Scientist: The target is a DUF1877 family protein from Deinococcus: MSALVFAICEARIGESWYEVASFEHGSGRHLLALLDEGMLSGRGWPPESGAGARAGQQDTQAFGATFITAPELAALAHADDDPVTLRAWQAFARVYEDAGAAVRVVIWFL

The starting antibody Fv, numbered sequentially along each chain, is: VH: QVQLQQSGPELVRPGASVKMSCKASGYTFTSFDMHWVKQRPGQALEWIGMIKTLDGETTLNQKFRGKATLNVDKSSNTAYMQLSSLTSEDSAVYYCARLGVSRSYWGQGTTLTVSS VL: DIQMTQSPASLSASVGETVTITCRASENVNKDLTWYQQKQGKSPQLLVYNAKNLAEGVPSRFSGSGSGTQFSLKINSLQPEDFGGYFCQHRFNPPWTFGGGTKLEVK

This is the structural model for those sequences.
Amino acid sequence: MSALVFAICEARIGESWYEVASFEHGSGRHLLALLDEGMLSGRGWPPESGAGARAGQQDTQAFGATFITAPELAALAHADDDPVTLRAWQAFARVYEDAGAAVRVVIWFL
Amino acid sequence: QVQLQQSGPELVRPGASVKMSCKASGYTFTSFDMHWVKQRPGQALEWIGMIKTLDGETTLNQKFRGKATLNVDKSSNTAYMQLSSLTSEDSAVYYCARLGVSRSYWGQGTTLTVSS
Amino acid sequence: DIQMTQSPASLSASVGETVTITCRASENVNKDLTWYQQKQGKSPQLLVYNAKNLAEGVPSRFSGSGSGTQFSLKINSLQPEDFGGYFCQHRFNPPWTFGGGTKLEVK
């Protein structure tokens, strides 16, 4: 049974976190394994999420919630033997960081 | 082989402080958060908190604020926990643990006895 | 904080029997529910993660189920090595609260 993956990129604007993208990944199983090995799995839900991540929090079938920063995403992509997707996520996040916003990627599975 | 080797048992008096250690081997220390857990004899496990080993950021259970302080020394791959203002309620086994979603690794535990 | 209520606190059973242990969360934790086994004097060992997935090396006689606020661990055809302590823990958000534990004893 393959895990569906959800990944929401959030940026902090002022005091609030806003969803700025919904990222796609072709293999939830691969991403889950990579997160486990890279220290980034299972941190649970971050505080004060935007609407997309809150919907995941309210889905009783969701599992494996975590959140990662842009530097952590870079480390994850470096460890990935098929890194194009994660490097695309990283490139997107960098645009918001260069504009001065804090960025996180909230990840969970179904 | 992942191993978490904890420091030996401690016997201390009320009011003192104690610092216990957890030395990690067999993996890249800074790649995993370190958790600390308390277990009094015959009682349930209590989550004390965790520390991000890369940058030292901590998250503590509110119950342990002012009681527990978590630190790491990246050069020696060692996590530390200090407990302050000890009372008999602090007598317990304390575990360090690397808690992934699908895998967990626990130290052998450090027994703390607080006795007058 | 999310509280975990585990029941029963203790349970006596014979080898070959099937037992069920439950945990209830005070708030939704999705499927972020973990089961541990702990033998007396030993560190906990991971048994089930994400409510239903068996950890590496765990025999198929163990099964976990549930989501939201209600979870169960079932042990079919108990073996002598299955007697000991069992704990649930949620991993939805900090603090990662544990249940009160179940002591499974041989009858």

Colleague: Every structure and every effect on binding discussed here comes from computation rather than measurement.

Scientist: What does light K52N do?

Colleague: Light K52, in CDR-L2, has no lasting contact with the target, and the swap leaves predicted affinity about the same. The asparagine finds no partner either, which probably explains the indifference. Elsewhere, heavy S31 loses its backbone hydrogen bond with target M39. The starting design remains the running best.

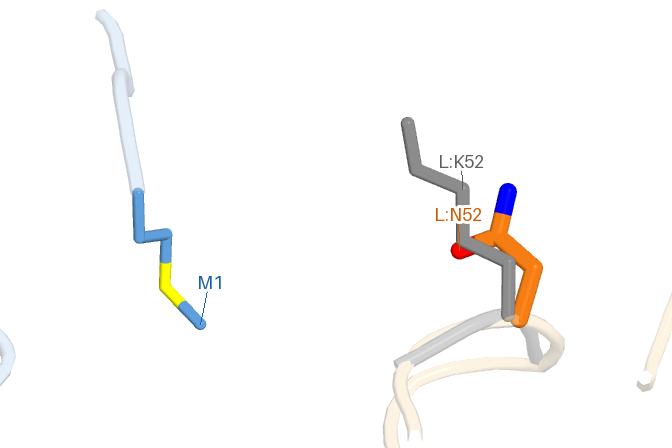
Light K52N is shown with target M1, with the old side chain in gray, the new one in orange and the target in blue. Here and below, any dashes link polar atoms that lie close in one sampled model; a bond that most other predictions lack is treated as absent in the text.

Scientist: What about light N30H, in CDR-L1?

Colleague: Light N30 hydrogen-bonds to the backbone of target G56 and Q57 and rests against target T60 and A62. The mutant is a far poorer predicted binder. It has no reliable bound arrangement, so I can only infer that a histidine ring fits badly where a small amide meets the target backbone.

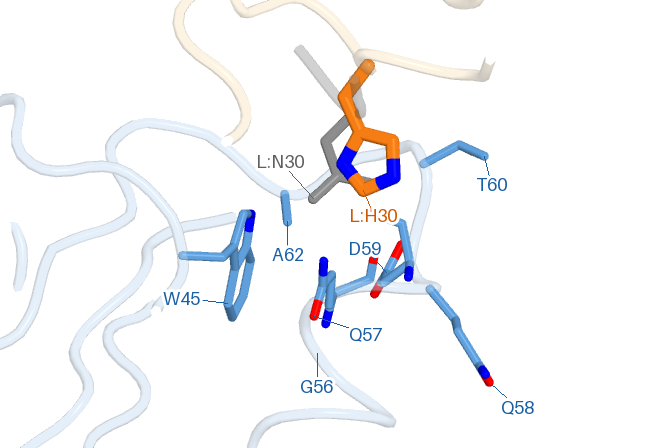
Light N30H is shown with target W45, G56 through T60, and A62.

Scientist: And heavy T30S, which removes a methyl group in CDR-H1?

Colleague: Heavy T30 only grazes target M39. The calculation has no real preference, so threonine stays. Serine makes no persistent contact, suggesting that the original touch contributes little here.

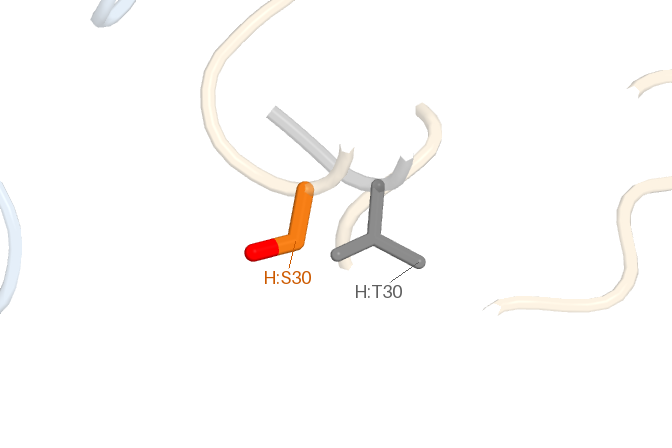
Heavy T30S is shown, with no target residue near enough to draw.

Scientist: Light D32N removes a charge from CDR-L1. What happens?

Colleague: Light D32 lies against target F63 and hydrogen-bonds to the backbone of target G64. This mutant is predicted to bind much more weakly. Asparagine keeps the hydrogen bond but loses the F63 contact. Light N30 also leaves target T60, and heavy S31 loses its bond to target M39. These modest changes don't readily explain so large a drop.

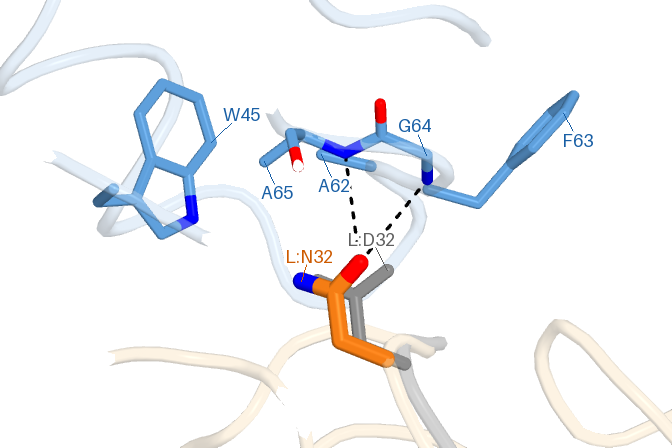
Light D32N is shown with target W45 and A62 through A65.

Scientist: How does heavy G100W fare?

Colleague: Heavy G100, in CDR-H3, just brushes target D36. The swap is strongly disfavored by the calculation. No dependable complex emerges; plausibly, the bulky indole cannot be accommodated between the loop and the target.

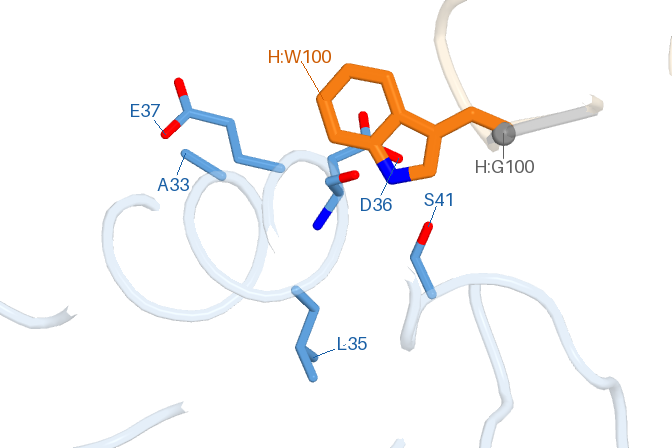
Heavy G100W is overlaid on the earlier design's pose, with target A33, L35, D36, E37 and S41.

Scientist: Suppose heavy S31K+L54Y comes together with light K31G.

Colleague: Heavy S31 shares a backbone hydrogen bond with target M39, and heavy L54, in CDR-H2, rests on that methionine. Light K31 pairs its backbone with target T60 and A62, and both touches and hydrogen-bonds to target Q61. Predicted affinity is much lower for the combination.

The new heavy K31 leans on target M39, heavy Y54 scarcely reaches target E72, and light G31 keeps only the bond to target A62. Light N30 gains hydrogen bonds, but the salt bridge from heavy D33 to target R43 disappears. Losses on both chains may add up, though no single swap can be blamed.

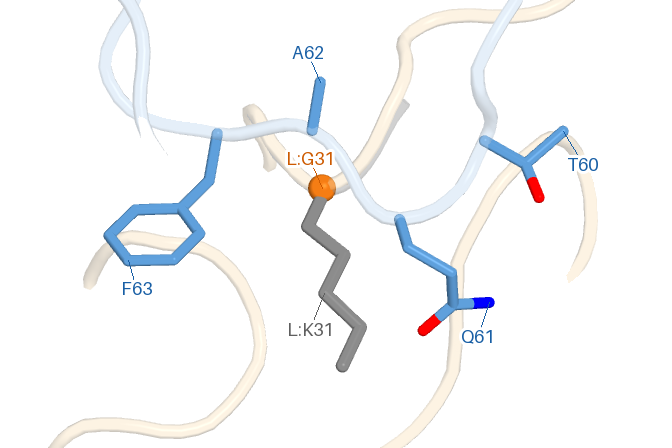
Light K31G is shown with target T60 through F63.

Scientist: What comes of heavy S102R, in CDR-H3?

Colleague: Heavy S102 hydrogen-bonds to target D36. The mutant is a better predicted binder and becomes the running best. Arginine forms a salt bridge with that same aspartate. Pairing opposite charges probably helps in this setting, even though heavy S31 loses its bond to target M39 and heavy F32 comes away from target E37.

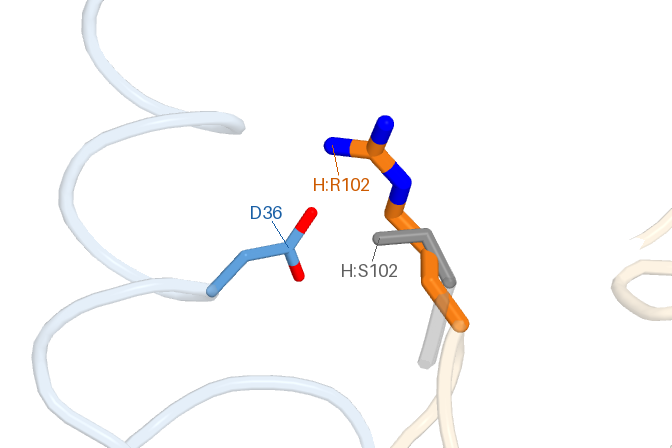
Heavy S102R is shown with target D36.

Scientist: With that carried forward, what does heavy R98A do?

Colleague: Heavy R98 sits at the base of CDR-H3 without a consistent target partner. The swap is predicted to stabilize the complex, and it joins the running best. Alanine itself hardly meets target M39, but heavy Y105 now settles against that methionine. Light N30 also regains its bond to target G56, and light D32 its contact with target F63. Removing a long, charged side chain may let its neighbors fit more closely.

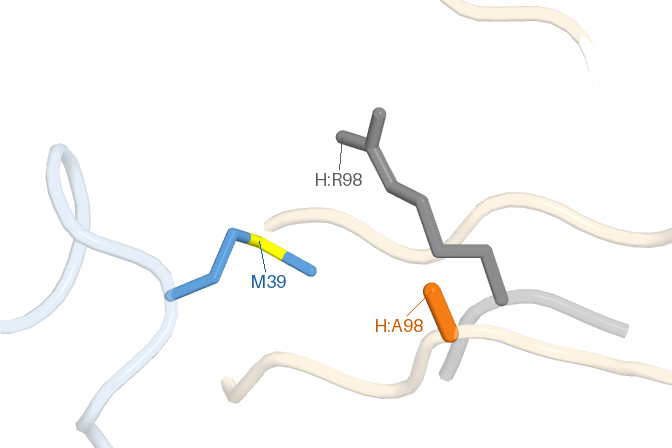
Heavy R98A is shown with target M39.

Scientist: How about heavy D33E+Y105F with light N30I?

Colleague: Heavy D33 forms the salt bridge to target R43, and heavy Y105 lies against target M39. Light N30 bonds to the backbone of target G56 and touches target T60 and A62. The calculation heavily disfavors this mutant, and its placement is too uncertain to assign contacts. Isoleucine cannot make the amide's hydrogen bonds, and a longer acid might misalign the salt bridge, but the swaps' effects cannot be separated.

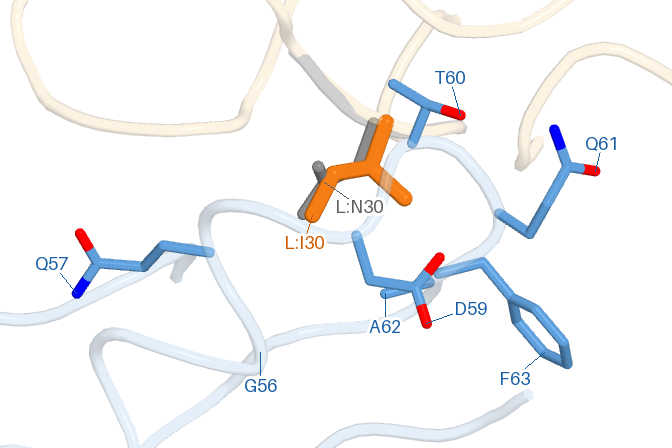
Light N30I is overlaid on the earlier design's pose, with target G56, Q57 and D59 through F63.

Scientist: And heavy F32E+Y105V with light D32W?

Colleague: Heavy F32 and Y105 both press against target M39, while light D32 contacts target F63 and the backbone of target G64. Together the swaps are predicted to destabilize the complex greatly. There is no trustworthy structure to interpret. Taking two aromatic rings away from the methionine could be costly, as could crowding CDR-L1 with tryptophan.

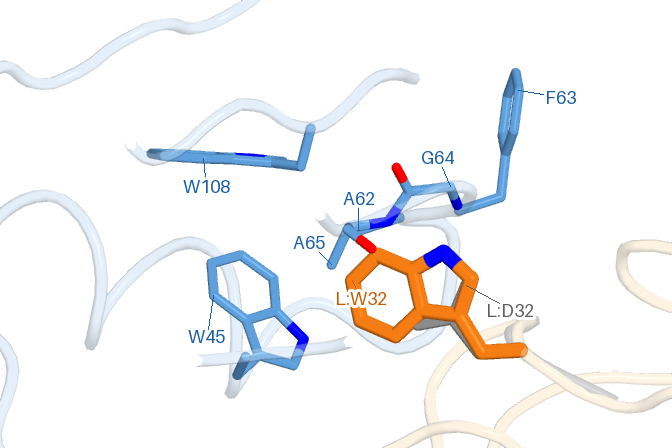
Light D32W is overlaid on the earlier design's pose, with target W45, A62 through A65, and W108.

Scientist: What does heavy F32K do by itself?

Colleague: It replaces one of those rings on target M39, and the mutant is predicted to bind more weakly. Lysine still lies against the methionine, but a flexible chain with a charged tip is probably a poorer partner for it than a flat, nonpolar ring. Phenylalanine stays.

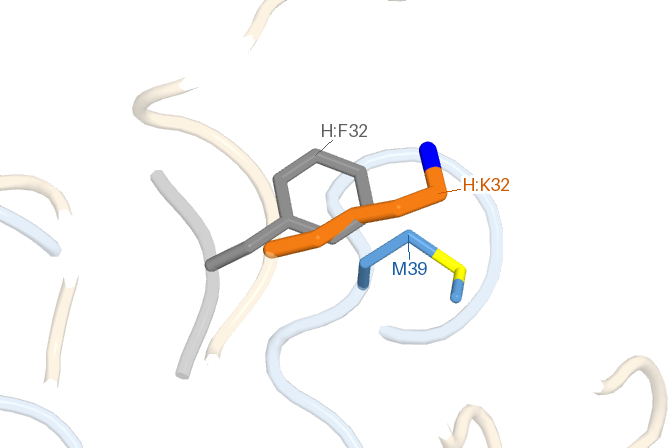
Heavy F32K is shown with target M39.

Scientist: And next door, heavy S31M?

Colleague: In the running best, heavy S31 skims target G38, M39, L40 and R43. Predicted affinity hardly moves, so the swap is not kept. Methionine nestles against target G38, L40 and A75, and other contacts appear, including a salt bridge from heavy R103 to target D36. The contacts don't explain why there is no gain.

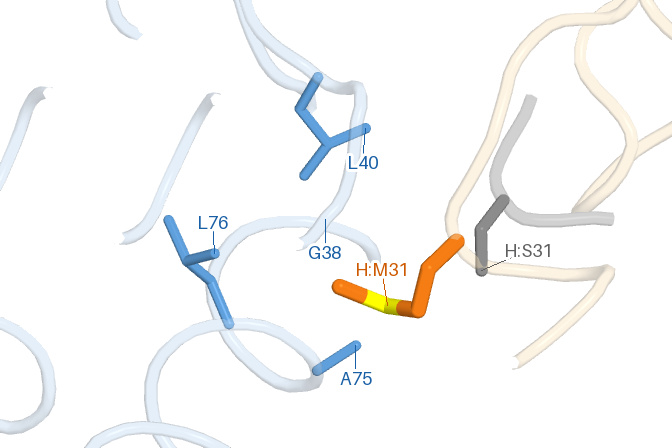
Heavy S31M is shown with target G38, L40, A75 and L76.

Scientist: What if heavy R102S puts the original serine back?

Colleague: Heavy R102 lies against target D36 and forms a salt bridge with it. The reversion is an equally good predicted binder, or nearly so, and the running best keeps arginine. Serine hydrogen-bonds to target D36 through both side chain and backbone, while heavy F29 gains contacts with target E37, G38 and L76. These may compensate for the lost bridge. Arginine's advantage seems to depend on its surroundings, which now include heavy A98.

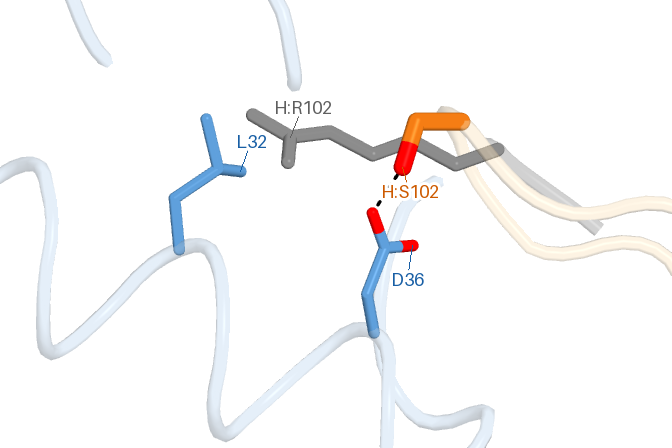
Heavy R102S is shown with target L32 and D36.

Scientist: Back in CDR-L1, what about light N28S?

Colleague: Light N28 hydrogen-bonds to the backbone of target Q57. Predicted binding is essentially unchanged, and asparagine stays. Serine only brushes target T60; light N30 loses its bond to target G56, and light S67 its contact with target T60. Heavy F29 meanwhile settles onto target E37, G38 and L76, so gains and losses may cancel.

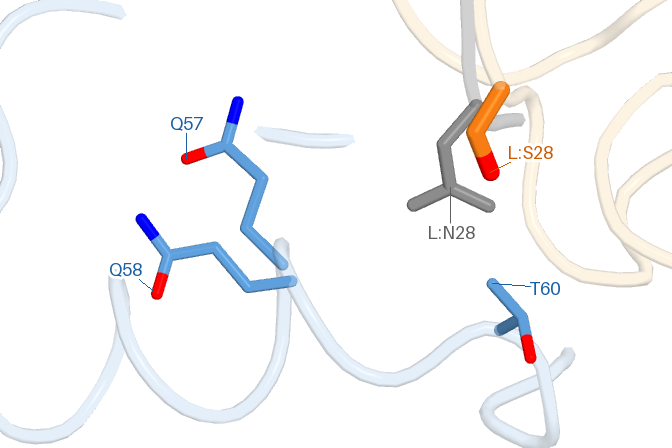
Light N28S is shown with target Q57, Q58 and T60.

Scientist: How does light F92N turn out?

Colleague: Light F92, in CDR-L3, rests against target W45 and Q57 and shares a backbone hydrogen bond with that tryptophan. The mutant is a poorer predicted binder. Asparagine hydrogen-bonds to target Q57 but gives up the W45 contacts. Light N30 changes partners, and light D32 leaves target F63. New polar contacts, including a salt bridge from heavy R103 to target D36, apparently cannot replace the aromatic packing.

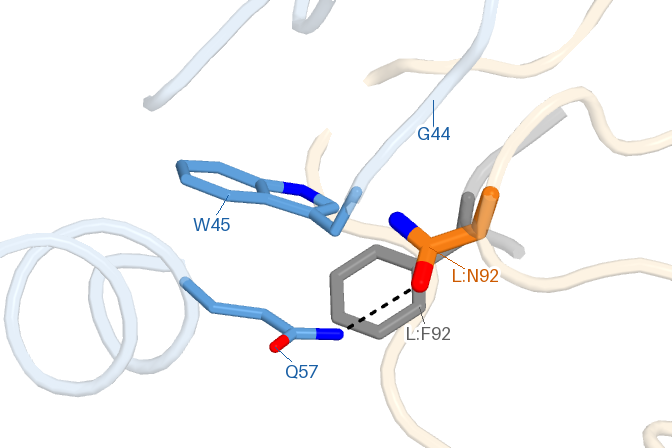
Light F92N is shown with target G44, W45 and Q57.

Scientist: What happens with heavy S31P+G100I and light D32A?

Colleague: Heavy S31 lightly touches target G38 through L40 and R43, and heavy G100 now grazes target M39 and S41. Light D32 has its contacts with target F63 and G64. This mutant is predicted to bind more tightly and becomes the running best.

Heavy I100 fits against target D36 and M39, heavy P31 only skims target G38 and L40, and light A32 has no stable partner. Light N30 leaves target T60 but gains hydrogen bonds to target W45 and the backbone of target Q57 and D59. Isoleucine may fill a space too small for tryptophan, and alanine may let CDR-L1 settle differently, but no swap can be credited alone. Evidently light D32 is dispensable in this combination.

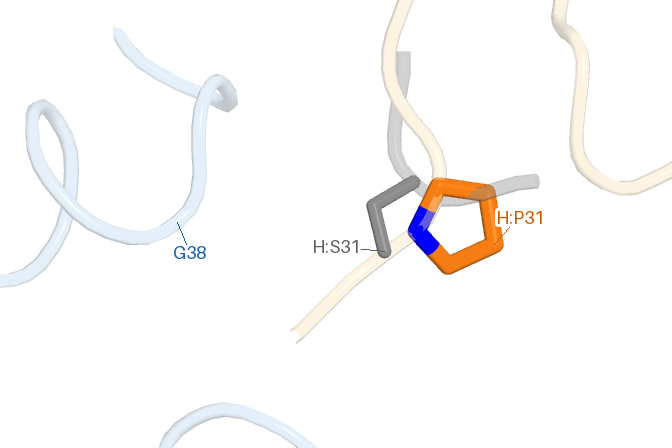
Heavy S31P is shown with target G38.

Scientist: And heavy T28S on that background?

Colleague: Heavy T28, in CDR-H1, now sits against target M39. The calculation treats the two designs about alike, so threonine stays. Serine makes only glancing contact with target E37, G38 and M39, suggesting that the methyl group adds little.

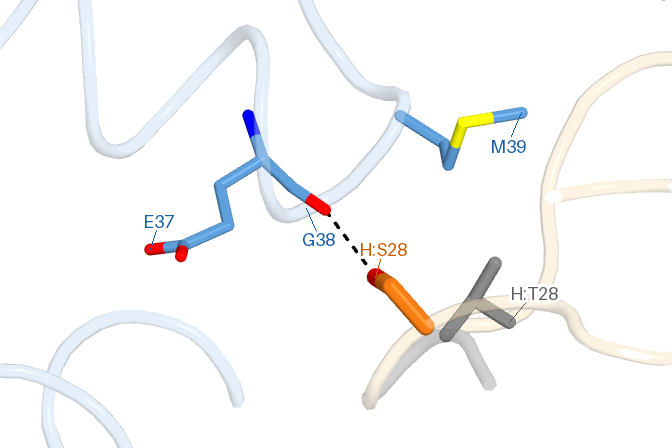
Heavy T28S is shown with target E37, G38 and M39.

Scientist: Which design is best overall?

Colleague: The one carrying heavy S31P+R98A+G100I+S102R and light D32A. Its predicted affinity is far higher than the starting design's, and its interface is modelled with confidence. Its sequence is: VH: QVQLQQSGPELVRPGASVKMSCKASGYTFTPFDMHWVKQRPGQALEWIGMIKTLDGETTLNQKFRGKATLNVDKSSNTAYMQLSSLTSEDSAVYYCAALIVRRSYWGQGTTLTVSS VL: DIQMTQSPASLSASVGETVTITCRASENVNKALTWYQQKQGKSPQLLVYNAKNLAEGVPSRFSGSGSGTQFSLKINSLQPEDFGGYFCQHRFNPPWTFGGGTKLEVK

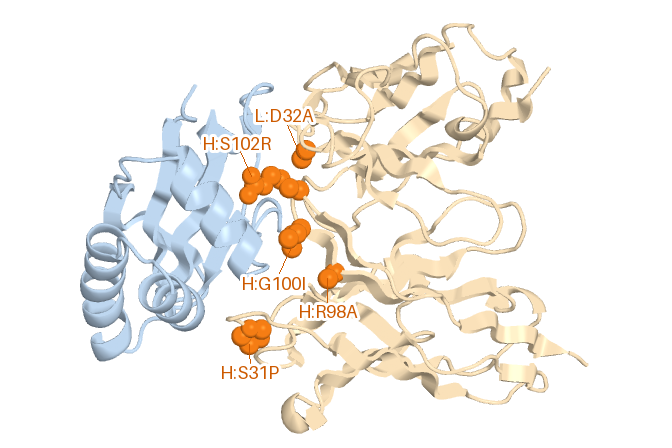
The whole final complex is shown with the target in pale blue, the binder in pale orange and the side chains that differ from the start as orange spheres.

Scientist: So what does this target want from a binder?

Colleague: The predictions favor nonpolar surface around target M39, supplied by heavy V2, T28, F32, I100 and Y105, with a small residue at heavy 98. Target D36 suits a polar partner at heavy 102: arginine, or serine about equally once heavy A98 is present. Target R43 pairs with acidic heavy D33 and lies against light W96, though neither is tested alone.

On the light chain, the predictions favor an aromatic ring at 92 against target W45, and asparagine at 30 to bond with the target backbone at G56, Q57 and D59. Light K31 engages target Q61 and A62 alongside them.

They disfavor tryptophan at heavy 100, lysine at heavy 32, histidine at light 30, and asparagine at light 32 or 92, although alanine at light 32 is accepted in combination. Serine at heavy 28, heavy 30 or light 28 makes little difference, and extra contacts alone do not guarantee higher predicted affinity.